Mutational analysis of a nanobody designed against a Mucilaginibacter ABM domain-containing protein

The surface covered by the nanobody on its target, an ABM domain-containing protein from Mucilaginibacter, comprised a helix, neighbouring strands and the C-terminal loop. All structures and binding effects described here were computed, and experiments might show otherwise.

Target sequence: MTLYEFEALNLNEKADAVWRGAFLADREEDGRRIQLYSLPGCYVEVFYDTEANKIVEFRAFSNTQRLAPYLAQINFI

Starting nanobody sequence: QLQLVESGGGLVQAGGSMRLSCAASRNIFGLTIGWHRQAPGKQRELVAKILLVVTLYADSVKGRFTISRDNTKNTVYLQMNSLKVEDTAVYYCAAIDLRGRREYWGQGTQVTVSS

Backbone model:
């Protein structure tokens, strides 16, 4: 699924596609939790409102440089 | 469970090069893999980490060390160039699985850089 094909999906279709994907990592930004999934042909960020316990937004990308903020927040003990 | 086995360590002269390997017992797709090192009397420190194709290095090794992975062999490498006596340490391979919040560590391989 290309980046553009993902963006054309409706909200339920986007959620289904992410569910079939592979979870890679999460990070925090401005008090929000962001979950990263790998799909065939793109990556998807899932923005989560922890107070409302719901998904706020999906953002898809293909530029692997955007993985760097996730790696930066993964620390070994 | 995941087993990690380091290899490739040994004795090398300053200015030399060495390549470490970390063989994983199963598929490492989606895991973050890191190389750490511990010199005698010092705390263990991060050397480099990799997630998919994205890498991050400690400042002390930037430009000299390269982390890479071969997913077909479930193996991660650390290419070390322009080695210094200060690089002498036991080098550990480690993996973190954020899905299960588990860390896995190898037993380490000794790297000794002589002047």

Numbering is sequential along each chain and follows no antibody scheme. Initially, the binder's CDR2 lay along the target helix from Thr64 to Ala72, while CDR3 reached the target's strand residues Phe23 and Ala25. CDR and framework side chains together surrounded Phe76 of the target loop. Each variant was compared with its parent, the best design up to that point.

The binder was altered by Gly30→Ala in CDR1 and Val53→Asp in CDR2. Its predicted grip on the target tightened, and both mutations were kept. Valine had only rested against target Thr64, whereas aspartate also hydrogen-bonded to it, a plausible advantage beside a polar residue. Position 30 only grazed the target strand before and after. The two contributions were not separated.

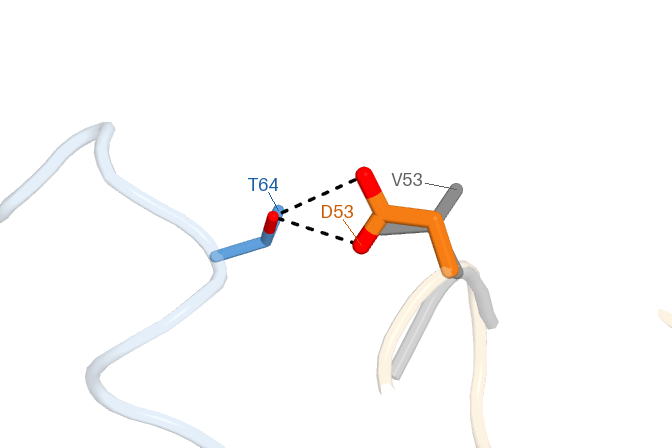
Val53→Asp beside target Thr64, with the old side chain in gray, the new one in orange and the target in blue. Only one of the repeated predictions is pictured each time, with dashes for its possible hydrogen bonds; the text follows the consensus of the predictions, so the two can differ.

Predicted binding by the variant carrying Ala94→Trp and Arg99→Trp, both in CDR3, trailed far behind that of the parent. Ala94 had contacted target Phe76 and Arg99 target Phe23, but the variant could not be placed reliably. Tryptophan may have been too large for the alanine's space, although either mutation could have been responsible.

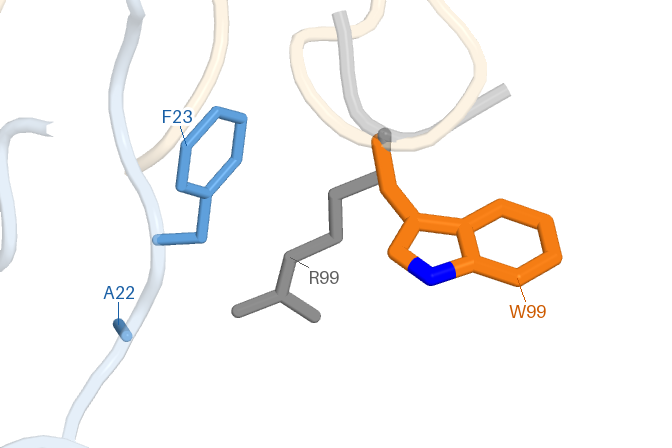
Arg99→Trp with target Ala22 and Phe23.

When Val54→Tyr was put into CDR2, computed affinity fell sharply. Tyrosine still touched target Leu67, Ala68 and Leu71 but exchanged Thr64 for Gln65. Binder Leu51 and Leu56 lost their respective contacts with target Leu67 and Ala72, suggesting that the large ring disturbed the fit of CDR2 along the helix.

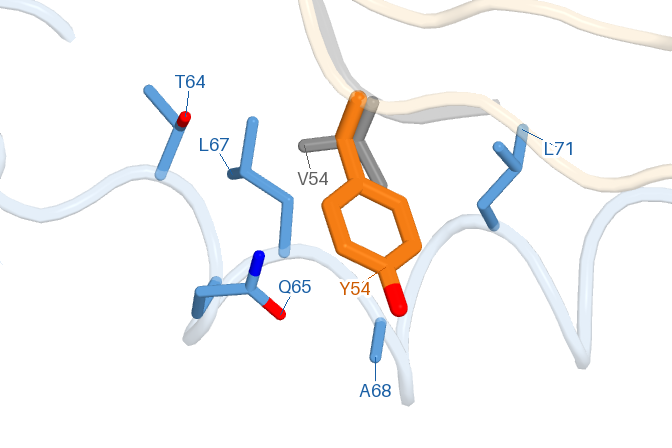
Val54→Tyr with target Thr64, Gln65, Leu67, Ala68 and Leu71.

The modelled outcome of Asp53→Tyr was a less stable complex. Aspartate's hydrogen bond and packing with target Thr64 disappeared, and tyrosine found no lasting partner. A short hydrogen-bond acceptor apparently suited this end of the helix better than an aromatic ring.

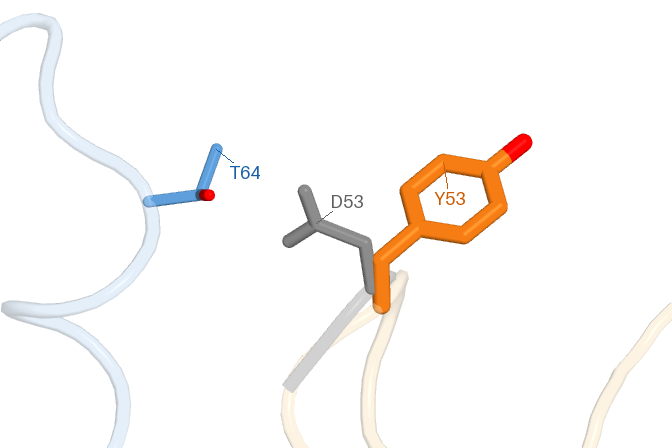
Asp53→Tyr beside target Thr64.

With Ile96→Tyr and Leu98→Ser in CDR3, predicted association seemed to improve, and this variant became the parent. Ile96 had contacted target Phe76, whereas tyrosine reached Ile74 as well. Serine traded leucine's packing on target Ala25 and Ile74 for a hydrogen bond to the Leu24 backbone, and binder Lys49 gained one to target Asn75. Broader aromatic packing, the new polar contacts or both may have helped.

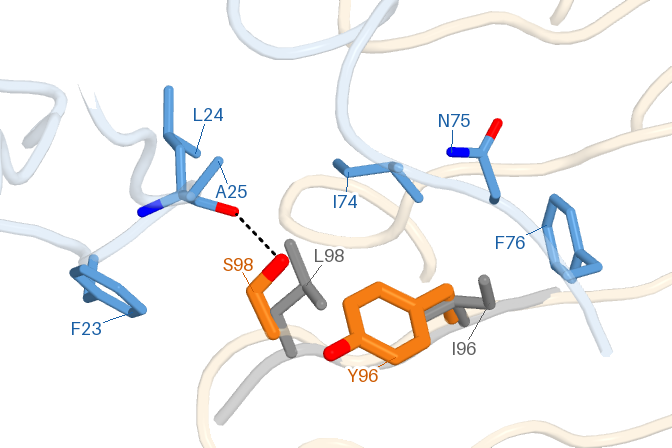
Ile96→Tyr and Leu98→Ser with target Phe23 to Ala25 and Ile74 to Phe76.

In this model, Leu56→Met in CDR2 appeared to leave the binder no better or worse at binding. Methionine preserved the contacts with target Leu71 and Ala72 and added Ala68. Either hydrophobic side chain seemed adequate on this helix face, and leucine was retained.

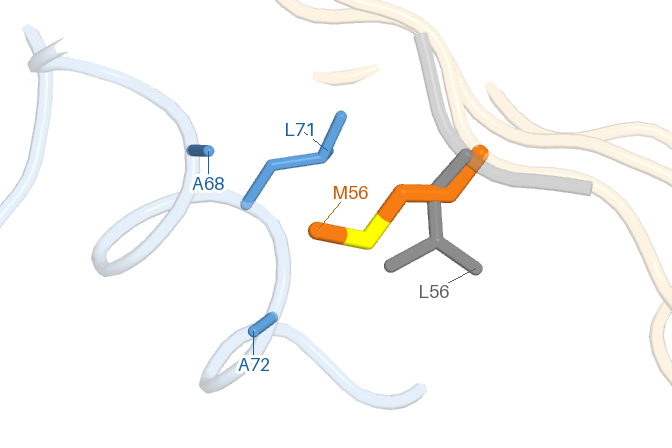
Leu56→Met with target Ala68, Leu71 and Ala72.

CDR2 was altered by Leu51→Gly, and the binder's predicted grip loosened greatly. Leucine had lain against target Leu67; with glycine, no dependable binding arrangement emerged. Removing the side chain probably cost hydrophobic packing and may also have made the loop more flexible.

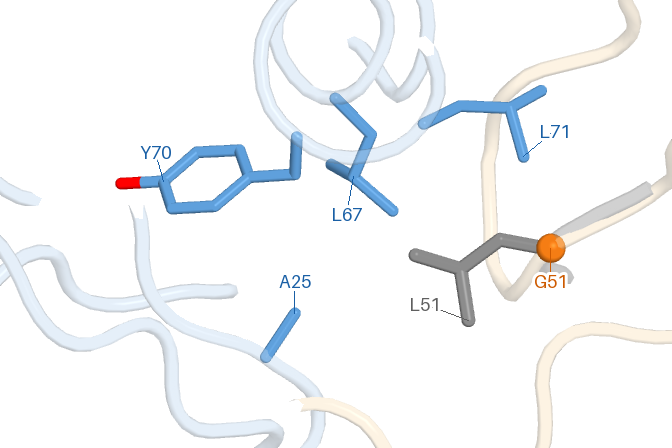
Leu51→Gly superimposed on the parent's pose, with target Ala25, Leu67, Tyr70 and Leu71.

Computed binding by the Glu103→Tyr variant surpassed that of the parent, and this CDR3 mutation was carried forward. Tyrosine kept the packing on target Phe76 and Ile77. Hydrogen bonds to the Ile77 backbone were lost from binder Glu103 and Arg44 and gained from Trp105, while binder Lys49 lost its bond to target Asn75. One plausible benefit was the removal of a negative charge from beside the target's hydrophobic C-terminal residues.

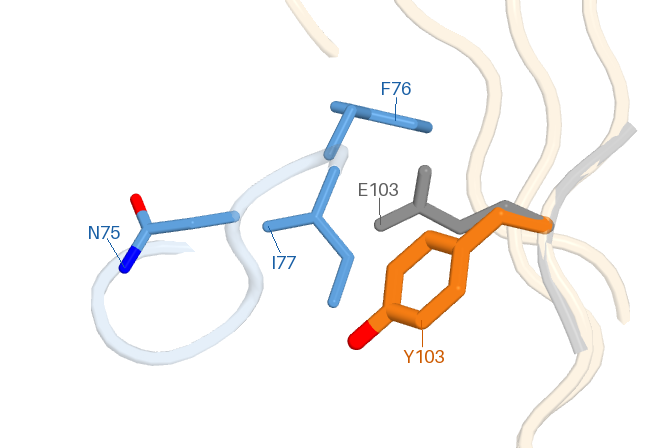
Glu103→Tyr with target Asn75, Phe76 and Ile77.

When Ser98→Tyr and Tyr103→Glu were introduced together, predicted affinity dropped steeply. Tyr98 gave up serine's bond to the target Leu24 backbone but packed more widely and hydrogen-bonded to target Gln73 and the Tyr70 backbone. Glu103 touched only target Phe76, and binder Trp105 lost its bond to target Ile77. Restoring the charge may have contributed, but the added contacts did not establish that Tyr98 was harmless.

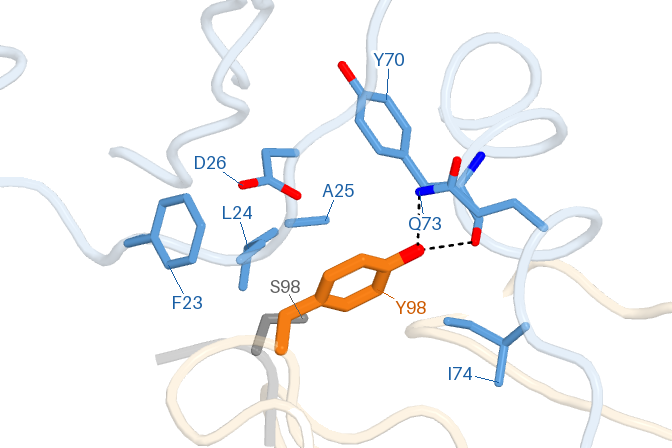
Ser98→Tyr with target Phe23 to Asp26, Tyr70, Gln73 and Ile74.

The outcome of Tyr96→Glu with Arg99→Glu was a strong predicted destabilization of the complex. Tyr96 had covered target Ile74 and Phe76, and Arg99 had rested on target Phe23; the variant's position was uncertain. Carboxylates were probably poor partners for these nonpolar surfaces, though neither mutation was tested alone.

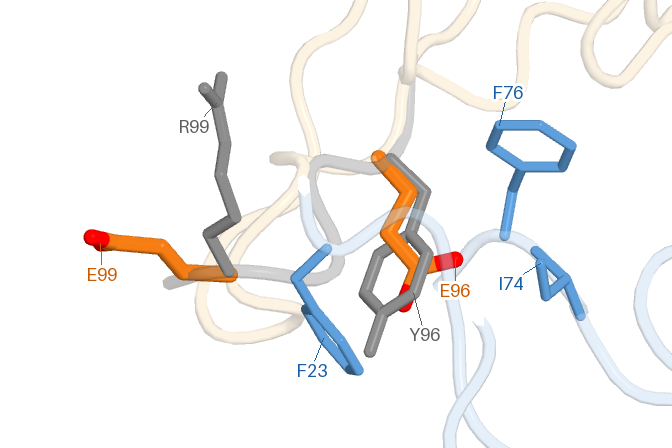
Tyr96→Glu and Arg99→Glu superimposed on the parent's pose, with target Phe23, Ile74 and Phe76.

With Tyr103→Thr, modelled association seemed to hold, and the parent kept its tyrosine. Threonine still touched target Phe76, but its contact with Ile77 was gone, as was the bond from binder Trp105 to that residue. Those interactions thus appeared dispensable, supporting the idea that losing glutamate had mattered more than gaining a ring.

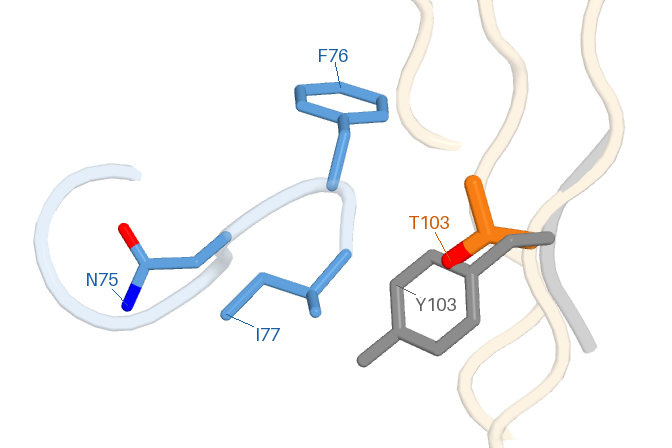
Tyr103→Thr with target Asn75, Phe76 and Ile77.

In the model, Gly34→Tyr in CDR1 appeared to leave the binder far worse at binding. Glycine had just brushed target Phe76, and no reliable complex was obtained with tyrosine. The absence of a side chain here may have left room for the target's ring.

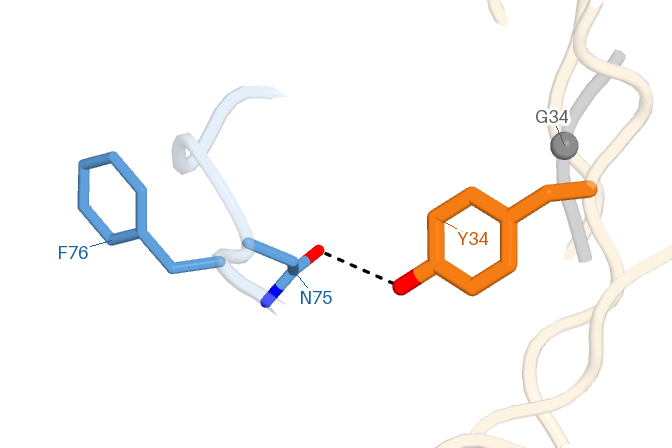
Gly34→Tyr with target Asn75 and Phe76.

The binder was altered by Asp53→Gly, which loosened its predicted grip. Glycine made no persistent contact with target Thr64, and binder Leu51 and Leu52 parted from target Leu67 and Leu24, respectively. Together with the tyrosine result, this suggested that aspartate's hydrogen bond helped to seat CDR2.

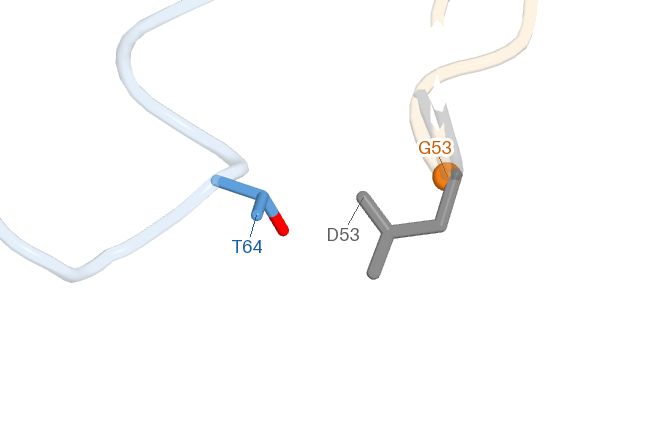
Asp53→Gly beside target Thr64.

Expected binding by the Lys49→Val variant fell far short of the parent's. This CDR2 lysine had hydrogen-bonded to the backbone of target Leu71 and Ile74 while packing against Leu71 and Phe76. The short, nonpolar valine side chain could supply no such bonds, a likely reason that the variant lacked a well-defined binding mode.

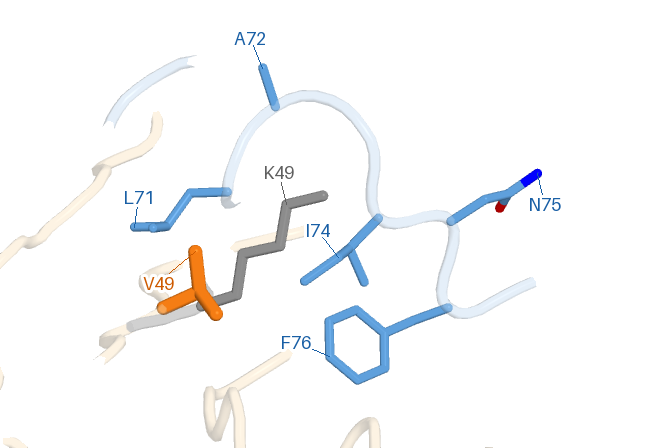
Lys49→Val with target Leu71, Ala72 and Ile74 to Phe76.

When Val54→Ile and Tyr96→Asn were put into the binder, computed affinity fell markedly. Valine had sat on the target helix and tyrosine on target Ile74 and Phe76, but the new contacts could not be assigned with confidence. Crowding at the helix and lost aromatic packing at the loop were both possible causes.

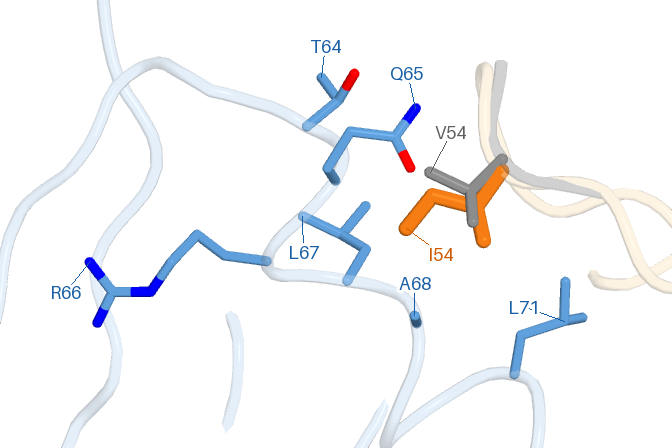
Val54→Ile superimposed on the parent's pose, with target Thr64 to Ala68 and Leu71.

The predicted outcome of Gly34→Val with Tyr103→Gly was a much less stable complex. Both positions had bordered target Phe76, and the variant had no trustworthy placement. Valine may have intruded on the space proposed at position 34, although removing the whole side chain at 103 could also have mattered.

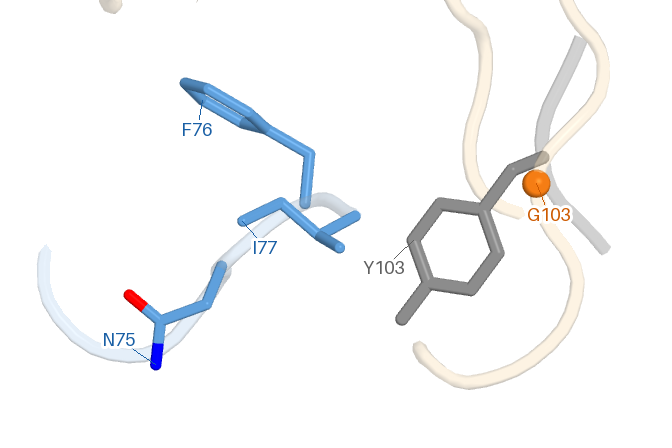
Tyr103→Gly with target Asn75, Phe76 and Ile77.

With Ile50→Arg in CDR2 and Ser98→Lys in CDR3, modelled association seemed to deteriorate severely. Position 50 only skimmed target Leu71 in either form. Lys98 formed a salt bridge with target Asp26 but lacked the bond to the Leu24 backbone, and binder Phe29, Leu51 and Leu52 each lost a packing contact. The salt bridge apparently did not offset these changes, whichever mutation caused them.

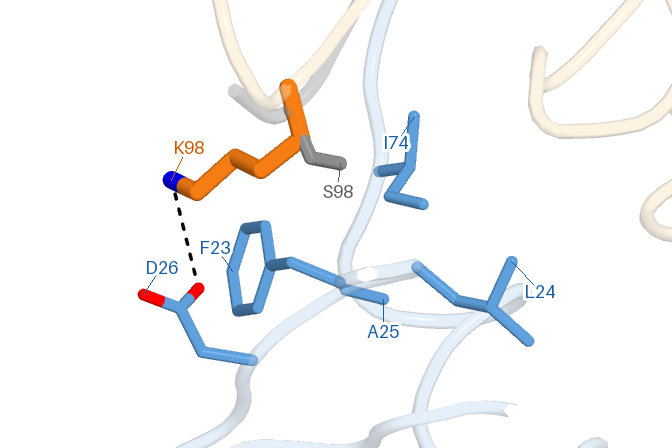
Ser98→Lys with target Phe23 to Asp26 and Ile74.

In this model, Leu52→Val in CDR2 appeared to leave the binder better at binding, and the mutation was kept. Valine retained the contacts with target Tyr43 and Leu67 but no longer reached Leu24, while binder Leu51 gained contact with target Leu71. The shorter side chain may have let its neighbour settle against the helix, though the contacts alone did not establish this.

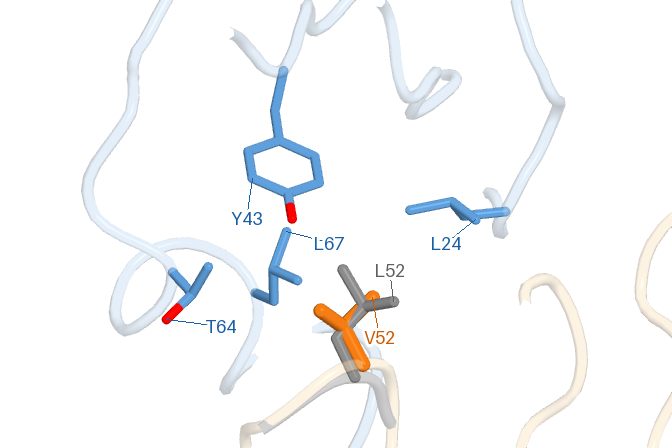
Leu52→Val with target Leu24, Tyr43, Thr64 and Leu67.

This variant was the best design overall and was predicted to bind far better than the starting nanobody, through a confidently modelled interface. It carried Gly30→Ala, Leu52→Val, Val53→Asp, Ile96→Tyr, Leu98→Ser and Glu103→Tyr.

Final sequence: QLQLVESGGGLVQAGGSMRLSCAASRNIFALTIGWHRQAPGKQRELVAKILVDVTLYADSVKGRFTISRDNTKNTVYLQMNSLKVEDTAVYYCAAYDSRGRRYYWGQGTQVTVSS

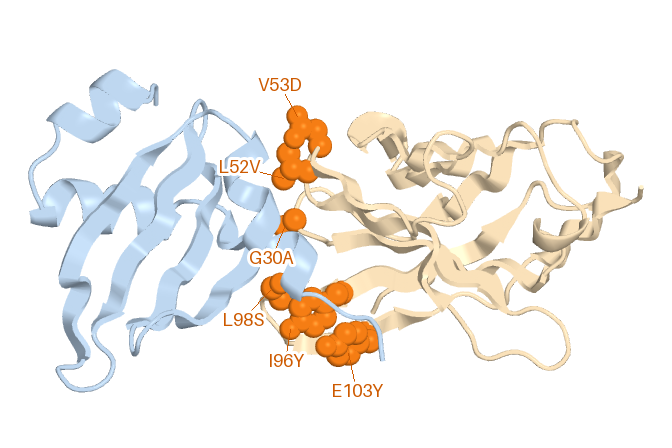
The final complex, with the target in pale blue, the binder in pale orange and side chains that differ from the start as orange spheres.

At the target loop, the predictions favored enclosing Phe76 with binder His36, Ala94, Tyr96, Tyr103 and Trp105, while Lys49 bonded to the backbone of target Leu71 and Ile74. Binder position 103 accepted either uncharged residue, tyrosine or threonine, and position 34 fared best as glycine. Along the target helix, they favored aliphatic binder side chains of modest size (Leu51, Val52, Val54 and leucine or methionine at 56), with Asp53 hydrogen-bonded to target Thr64. At the strand, the preferred design placed a small, polar Ser98 against the target Leu24 backbone and Arg99 on target Phe23, with Arg101 forming a salt bridge to target Asp26.

The predictions disfavored tyrosine at binder positions 34, 53 and 54, glycine at 51 and 53, and valine in place of Lys49. Paired mutations also argued, less conclusively, against tryptophan at 94 and 99, glutamate facing the target's nonpolar residues, asparagine at 96 and long side chains at 98, even where these added contacts.